# Editing a helical minibinder against SsaU

A binder for this site on SsaU, a secretion system apparatus protein from Enterobacteriaceae, faces mixed chemistry. Aromatic and aliphatic side chains lie beside glutamates, a lysine and an arginine, so covering the nonpolar surface risks taking water away from charged groups.

Target sequence: MKTRRREMQSEIQSGSLAQSVKQSVAVVRNPTHIAVCLGYHPTDMPIPRVLEKGSDAQANYIVNIAERNCIPVVENVELARSLFFEVERGDKIPETLFEPVAALLRMVMKIDYAHSTETP

Starting binder, 70 residues: SLRALKRRARALARIVRRLTRQRRKALAEAGIPEKDVDNIPDSEFSPEIRRLKAQVHDWEAQKFPTLLMI

Predicted structure:
Amino acid sequence: MKTRRREMQSEIQSGSLAQSVKQSVAVVRNPTHIAVCLGYHPTDMPIPRVLEKGSDAQANYIVNIAERNCIPVVENVELARSLFFEVERGDKIPETLFEPVAALLRMVMKIDYAHSTETP
Amino acid sequence: SLRALKRRARALARIVRRLTRQRRKALAEAGIPEKDVDNIPDSEFSPEIRRLKAQVHDWEAQKFPTLLMI
Repeated sequence: MKTRRREMQSEIQSGSLAQSVKQSVAVVRNPTHIAVCLGYHPTDMPIPRVLEKGSDAQANYIVNIAERNCIPVVENVELARSLFFEVERGDKIPETLFEPVAALLRMVMKIDYAHSTETP
Repeated sequence: SLRALKRRARALARIVRRLTRQRRKALAEAGIPEKDVDNIPDSEFSPEIRRLKAQVHDWEAQKFPTLLMI
């Protein structure tokens, strides 16, 4: 009868926020205050989008999910603030943020490439 | 080459900025705040605004990957 609790907890853990974090290519953070999840895919999402963002406790939750799922977490105070305040959840980044986001993703891709060579 | 990629990125930036200004003007004439452009269904926009939105998107979709290669 109470086995439904485990199913409910799984649904909560697999809810909209957790799914968005798991689909992210990177999380940009201002430590303890802000976390912003960036989506990007060369064909399906060629302009990065803010898949999720949060502040304070929710930011810590986002970072915890990202770390558990091996999603890069990058500290960048100014970019995290710009993304958090300027881009609504689900929206693509504005052109004014293309260059700093591209620089961040280039760094993440180089880090991921070096680390992932152990797997394939 | 890197120099060629940077030239391409600058050219793409000029196109995107020009089209974005045209879209902003059309939105202003229609009384639509630019912040609402992504939150309103496309069916509610004039054909001109829909075309400008598509053009901005298509050129941005070329510009961002170019920046990644630099």

All structures and binding effects described here are computed, not measured.

Initially, binder helix 3 lays F64, L67 and L68 across a patch that includes target Y40, F98, A102 and L105. Binder E60 and K63 form salt bridges with target K92 and E95, respectively. Each trial edits the baseline, meaning the best design so far, and is judged against it.

## Trial 1: P65A

With P65A, the modelled interface improves. The helix 3 proline only grazes target Y40 and P46, alanine makes no lasting contact, and binder A61 loses touch with target I47. The contacts do not explain the gain, but alanine restores a backbone NH and may steady the helix beside binder F64. P65A joins the baseline.

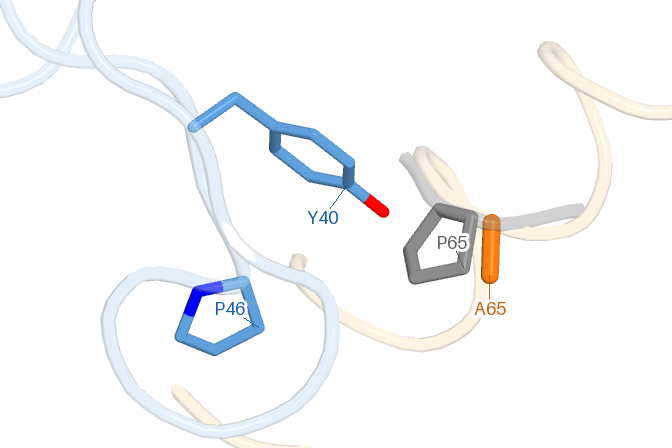
P65A near target Y40 and P46, with the old side chain in gray, the new one in orange and target residues in blue. Dashes in these pictures mark polar contacts in a single prediction; the description keeps to bonds found in a majority of the models.

## Trial 2: R3E

R3E leaves the modelled interface about the same. Neither side chain at this helix 1 position holds a contact with the target, which probably explains why reversing the charge matters so little. The baseline keeps R3.

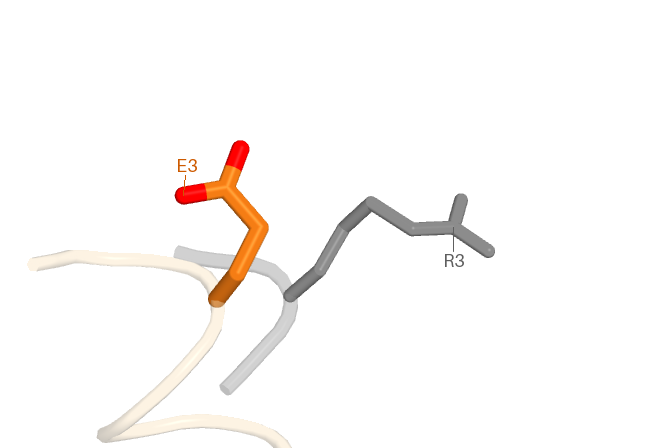
R3E, with no target residue near enough to be drawn.

## Trial 3: A13L

The modelled interface deteriorates with A13L. Both alanine and leucine merely brush target E95 from helix 1, so the contacts offer no explanation. The extra bulk may disturb the binder's own packing. The edit is dropped.

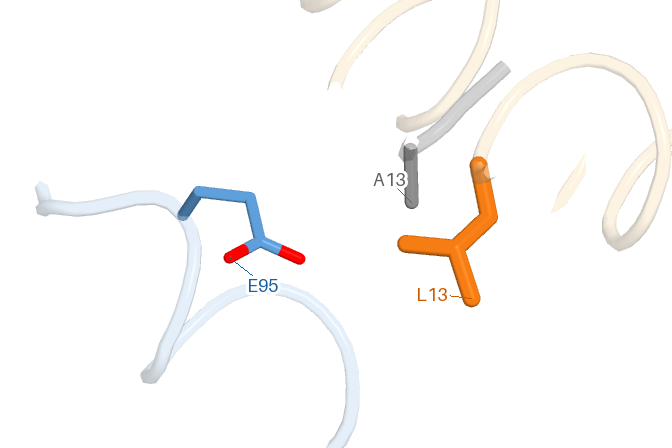
A13L beside target E95.

## Trial 4: L68P

L68P makes the modelled interface deteriorate sharply. The leucine rests against target Y40, A102 and L105, whereas the proline variant cannot be placed reliably on the target. Proline probably costs both nonpolar coverage and regular geometry at the end of helix 3. Leucine stays.

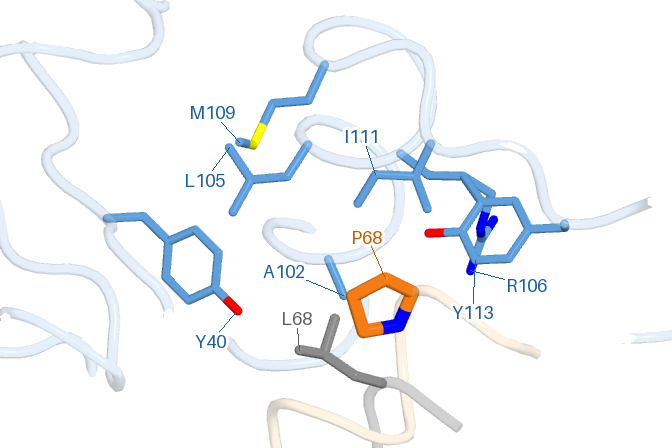
L68P with nearby target residues, including Y40, A102 and L105.

## Trial 5: L67G and L68P

When L67G accompanies L68P, the modelled interface again deteriorates severely. In the baseline, binder L67 lies against target F98 and E99 and makes a backbone hydrogen bond to target R106. With both leucines gone, no dependable bound arrangement emerges. Glycine could loosen the helix further, but L68P alone already has this effect, so its share is unknown. Neither edit is kept.

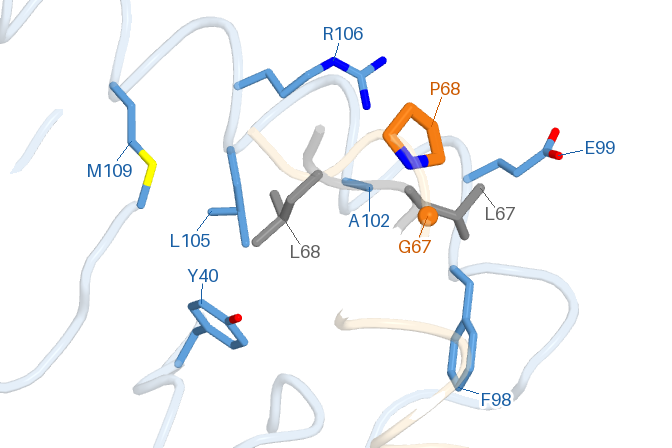
L67G and L68P amid target residues including Y40, F98, E99, A102 and R106.

## Trial 6: F45L and K63A

Combining F45L with K63A improves the modelled interface greatly. Binder position 45, in a loop, has no persistent target contact before or after. On helix 3, K63 touches target F98 and forms a salt bridge with target E95, while alanine retains only the F98 contact.

That salt bridge is evidently dispensable here. A small, helix-favoring residue may sit against the aromatic ring more cheaply than a flexible, charged lysine, or the loop edit may help the fold. Neither is tested alone, and both enter the baseline.

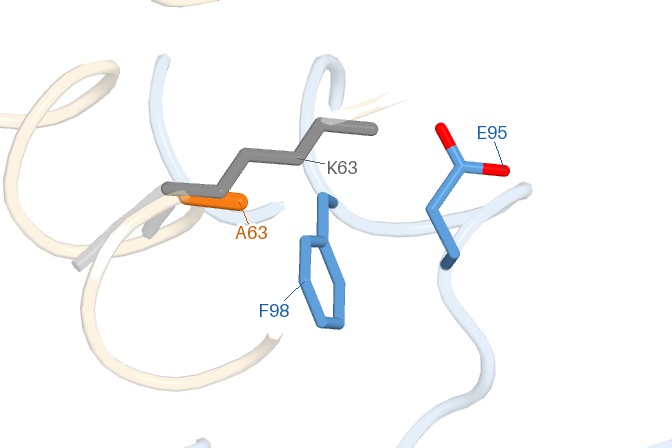
K63A with target E95 and F98.

## Trial 7: V16I

After V16I, the modelled interface is essentially unchanged. Both β-branched residues lean on target E95 from helix 1, and a new contact between binder I70 and target R106 brings no clear benefit. The extra carbon seems merely tolerated, and valine remains.

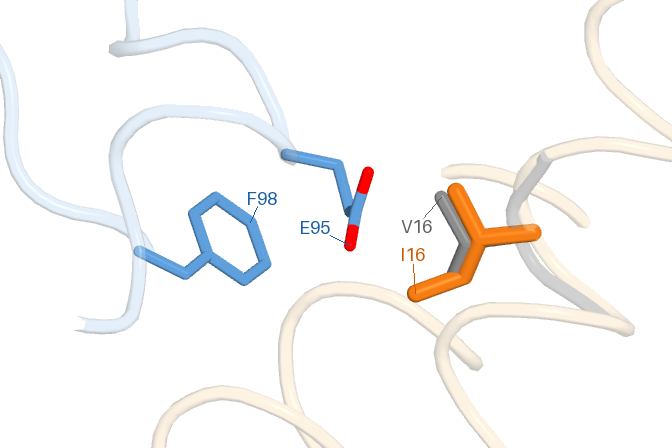
V16I near target E95 and F98.

## Trial 8: A13D and L68I

The modelled interface deteriorates under A13D and L68I. Binder L68 now sits against target Y40 and A102; isoleucine gives up Y40, keeps A102 and adds target L105, R106 and M109. On helix 1, aspartate loses alanine's faint contact with target E95, and the baseline's salt bridge from binder R17 to E95 disappears. Charge repulsion or the altered nonpolar fit could be responsible. Both edits are discarded.

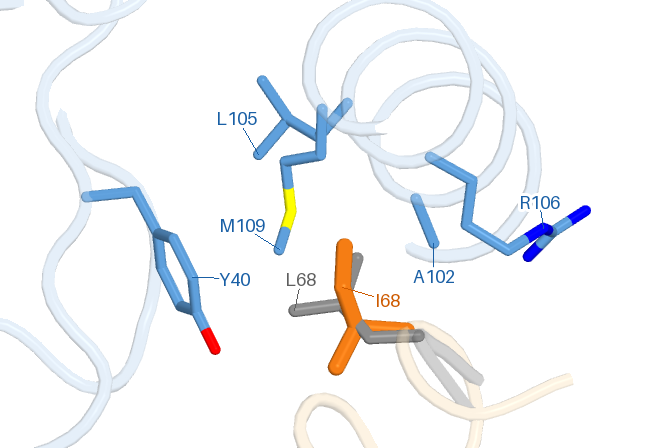
L68I with target Y40, A102, L105, R106 and M109.

## Trial 9: L68Y

With L68Y alone, the modelled interface deteriorates. Tyrosine keeps target Y40 and reaches target L105, R106 and M109, but leaves A102. Like isoleucine, it touches more of the target while surrendering part of leucine's footprint, which suggests that spanning Y40 and A102 matters more than reach. The baseline retains L68.

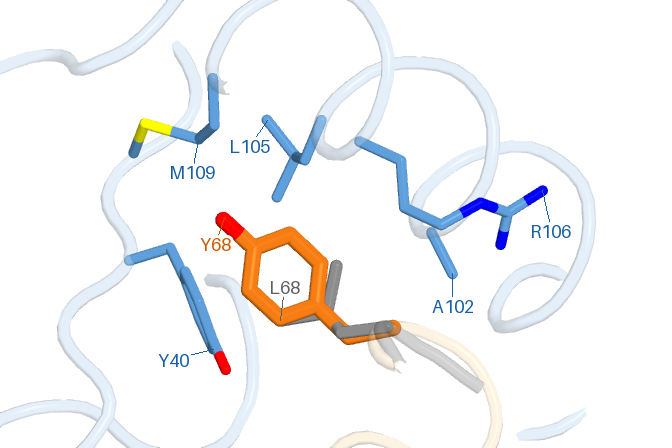
L68Y among target Y40, A102, L105, R106 and M109.

## Trial 10: R17M

R17M causes the modelled interface to deteriorate. The helix 1 arginine lies along target E95 and pairs with its carboxylate, while neutral methionine hardly reaches it. Losing both close contact and complementary charge is the likely cost, and arginine stays.

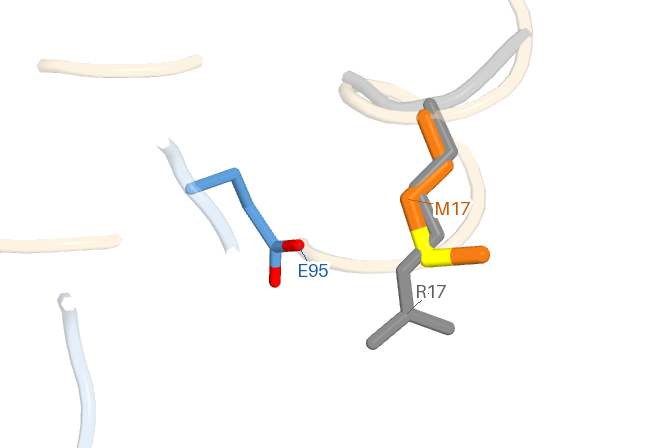
R17M beside target E95.

## Trial 11: H57E and F64S

The modelled interface deteriorates drastically with H57E and F64S. Binder H57 normally meets target I47, while F64 nestles among target Y40, P48, F98, V101, A102 and L105. The variant has no trustworthy placement. Swapping that ring for a small polar serine is the likelier cause, although the added glutamate may contribute. Neither edit carries forward.

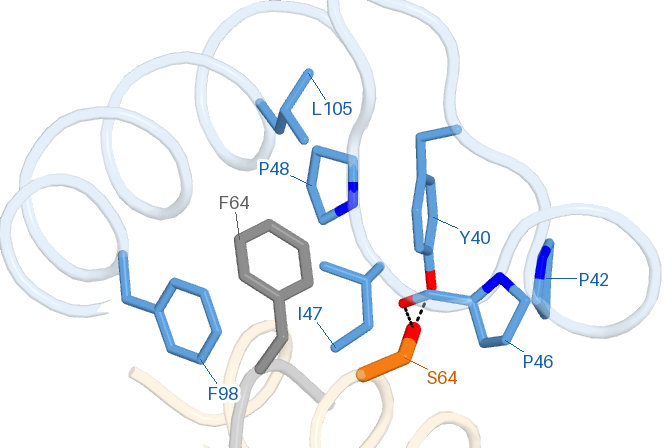
F64S with target residues including Y40, P48, F98 and L105.

## Trial 12: E60L

Under E60L, the modelled interface deteriorates steeply. Leucine preserves the glutamate's contacts with target I47 and F98, but forfeits the salt bridge to target K92 and comes against target E95. Binder V16 and R17 both lose E95, including the R17 salt bridge, while binder L68 gains target M109. This edge of the patch appears to need charge pairing more than added hydrophobic surface. E60 is retained.

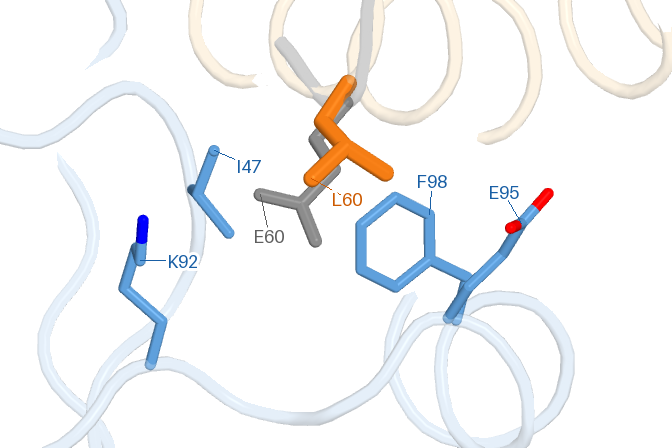
E60L with target I47, K92, E95 and F98.

## Trial 13: I70D

I70D makes the modelled interface deteriorate greatly. The binder's terminal isoleucine only skims target R106, and aspartate finds no stable partner despite that nearby positive charge. Binder L68 also trades target A102 for R106. A carboxylate here may unsettle the neighboring nonpolar packing, though these modest shifts do not fully explain so large a loss. The edit is dropped.

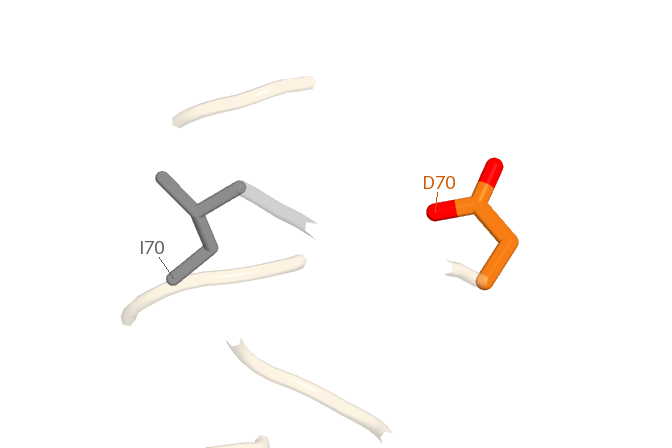
I70D, with the old binder laid onto the new pose and no target residue close enough to draw.

## Trial 14: A61M and F64T

With A61M and F64T together, the modelled interface deteriorates severely. Baseline A61 sits against target P46, a helical turn from binder F64, and the variant yields no reliable bound structure. Threonine probably cannot fill the ring's space, and methionine might crowd the target loop, but their effects cannot be separated. Both are set aside.

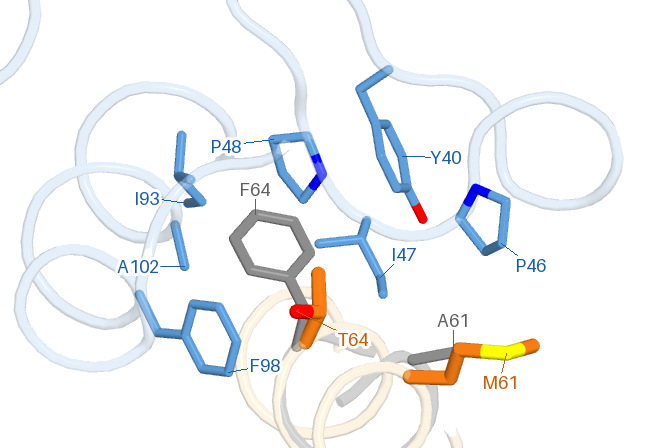
A61M and F64T near target residues including Y40, P46, I47, P48 and F98.

## Trial 15: R17K

The modelled interface holds roughly level with R17K. Lysine still lies against target E95, though without arginine's salt bridge. Taken with the methionine result, this suggests that a long, positive side chain near E95 matters more than the particular bridge. The baseline keeps R17.

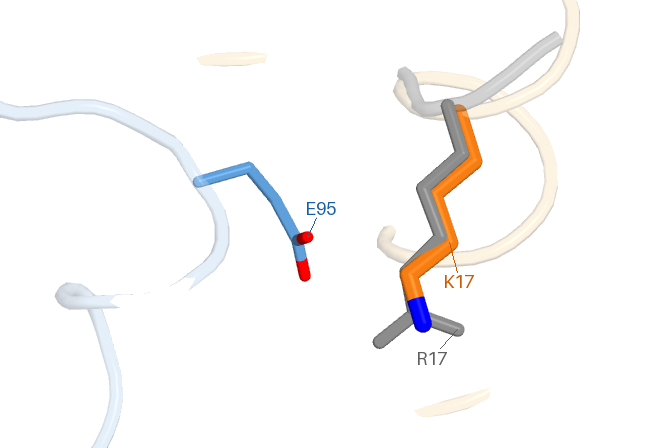
R17K next to target E95.

## Trial 16: A61V and I70Q

A61V with I70Q leaves the modelled interface much as it is. Valine keeps target P46 and adds I47, while glutamine grazes target R106 as isoleucine does. Binder H57 loses target I47, and binder R23 no longer sits near the like-charged target K92. These changes may offset one another or simply be minor. Neither edit is adopted.

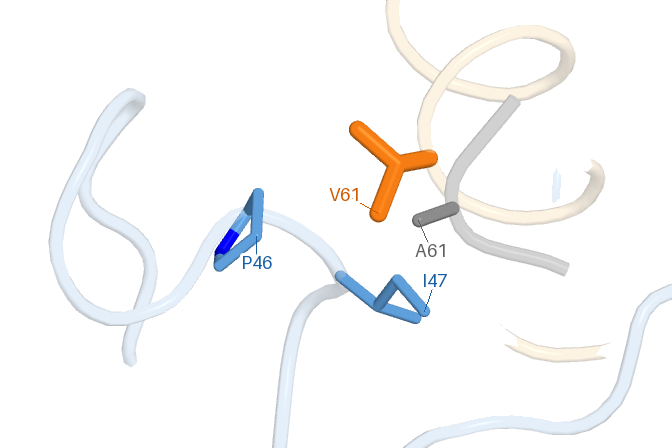
A61V with target P46 and I47.

## The resulting design and what SsaU wants

The best design is the baseline from trial 6, carrying F45L, K63A and P65A. Its modelled interface improves greatly on the start and is predicted with confidence.

Final sequence: SLRALKRRARALARIVRRLTRQRRKALAEAGIPEKDVDNIPDSELSPEIRRLKAQVHDWEAQAFATLLMI

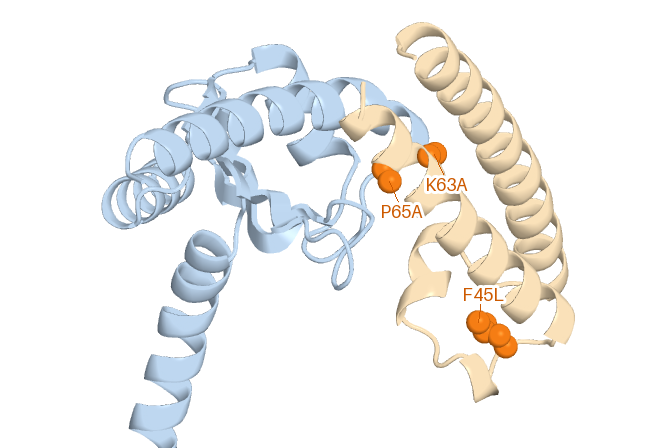
The final complex, with the target in pale blue, the binder in pale orange and the side chains changed by F45L, K63A and P65A as orange spheres.

The predictions favor a nonpolar face on binder helix 3: aromatic F64 at the center, L67 against target F98 and E99 with a backbone hydrogen bond to R106, and L68 spanning target Y40 and A102. The evidence for F64 and L67 rests on contacts and paired edits. Around them, the models prefer alanine to proline at binder position 65 and favor A63 together with L45, while position 61 appears to accept alanine or valine against target P46.

At the charged rim, the predictions favor acidic binder E60 facing target K92, and arginine or lysine at binder position 17 facing target E95, with valine or isoleucine beside it at 16. They argue against proline or tyrosine at binder position 68, leucine at 13, aspartate at 70, nonpolar replacements at 17 or 60 and, probably, small polar residues at 64.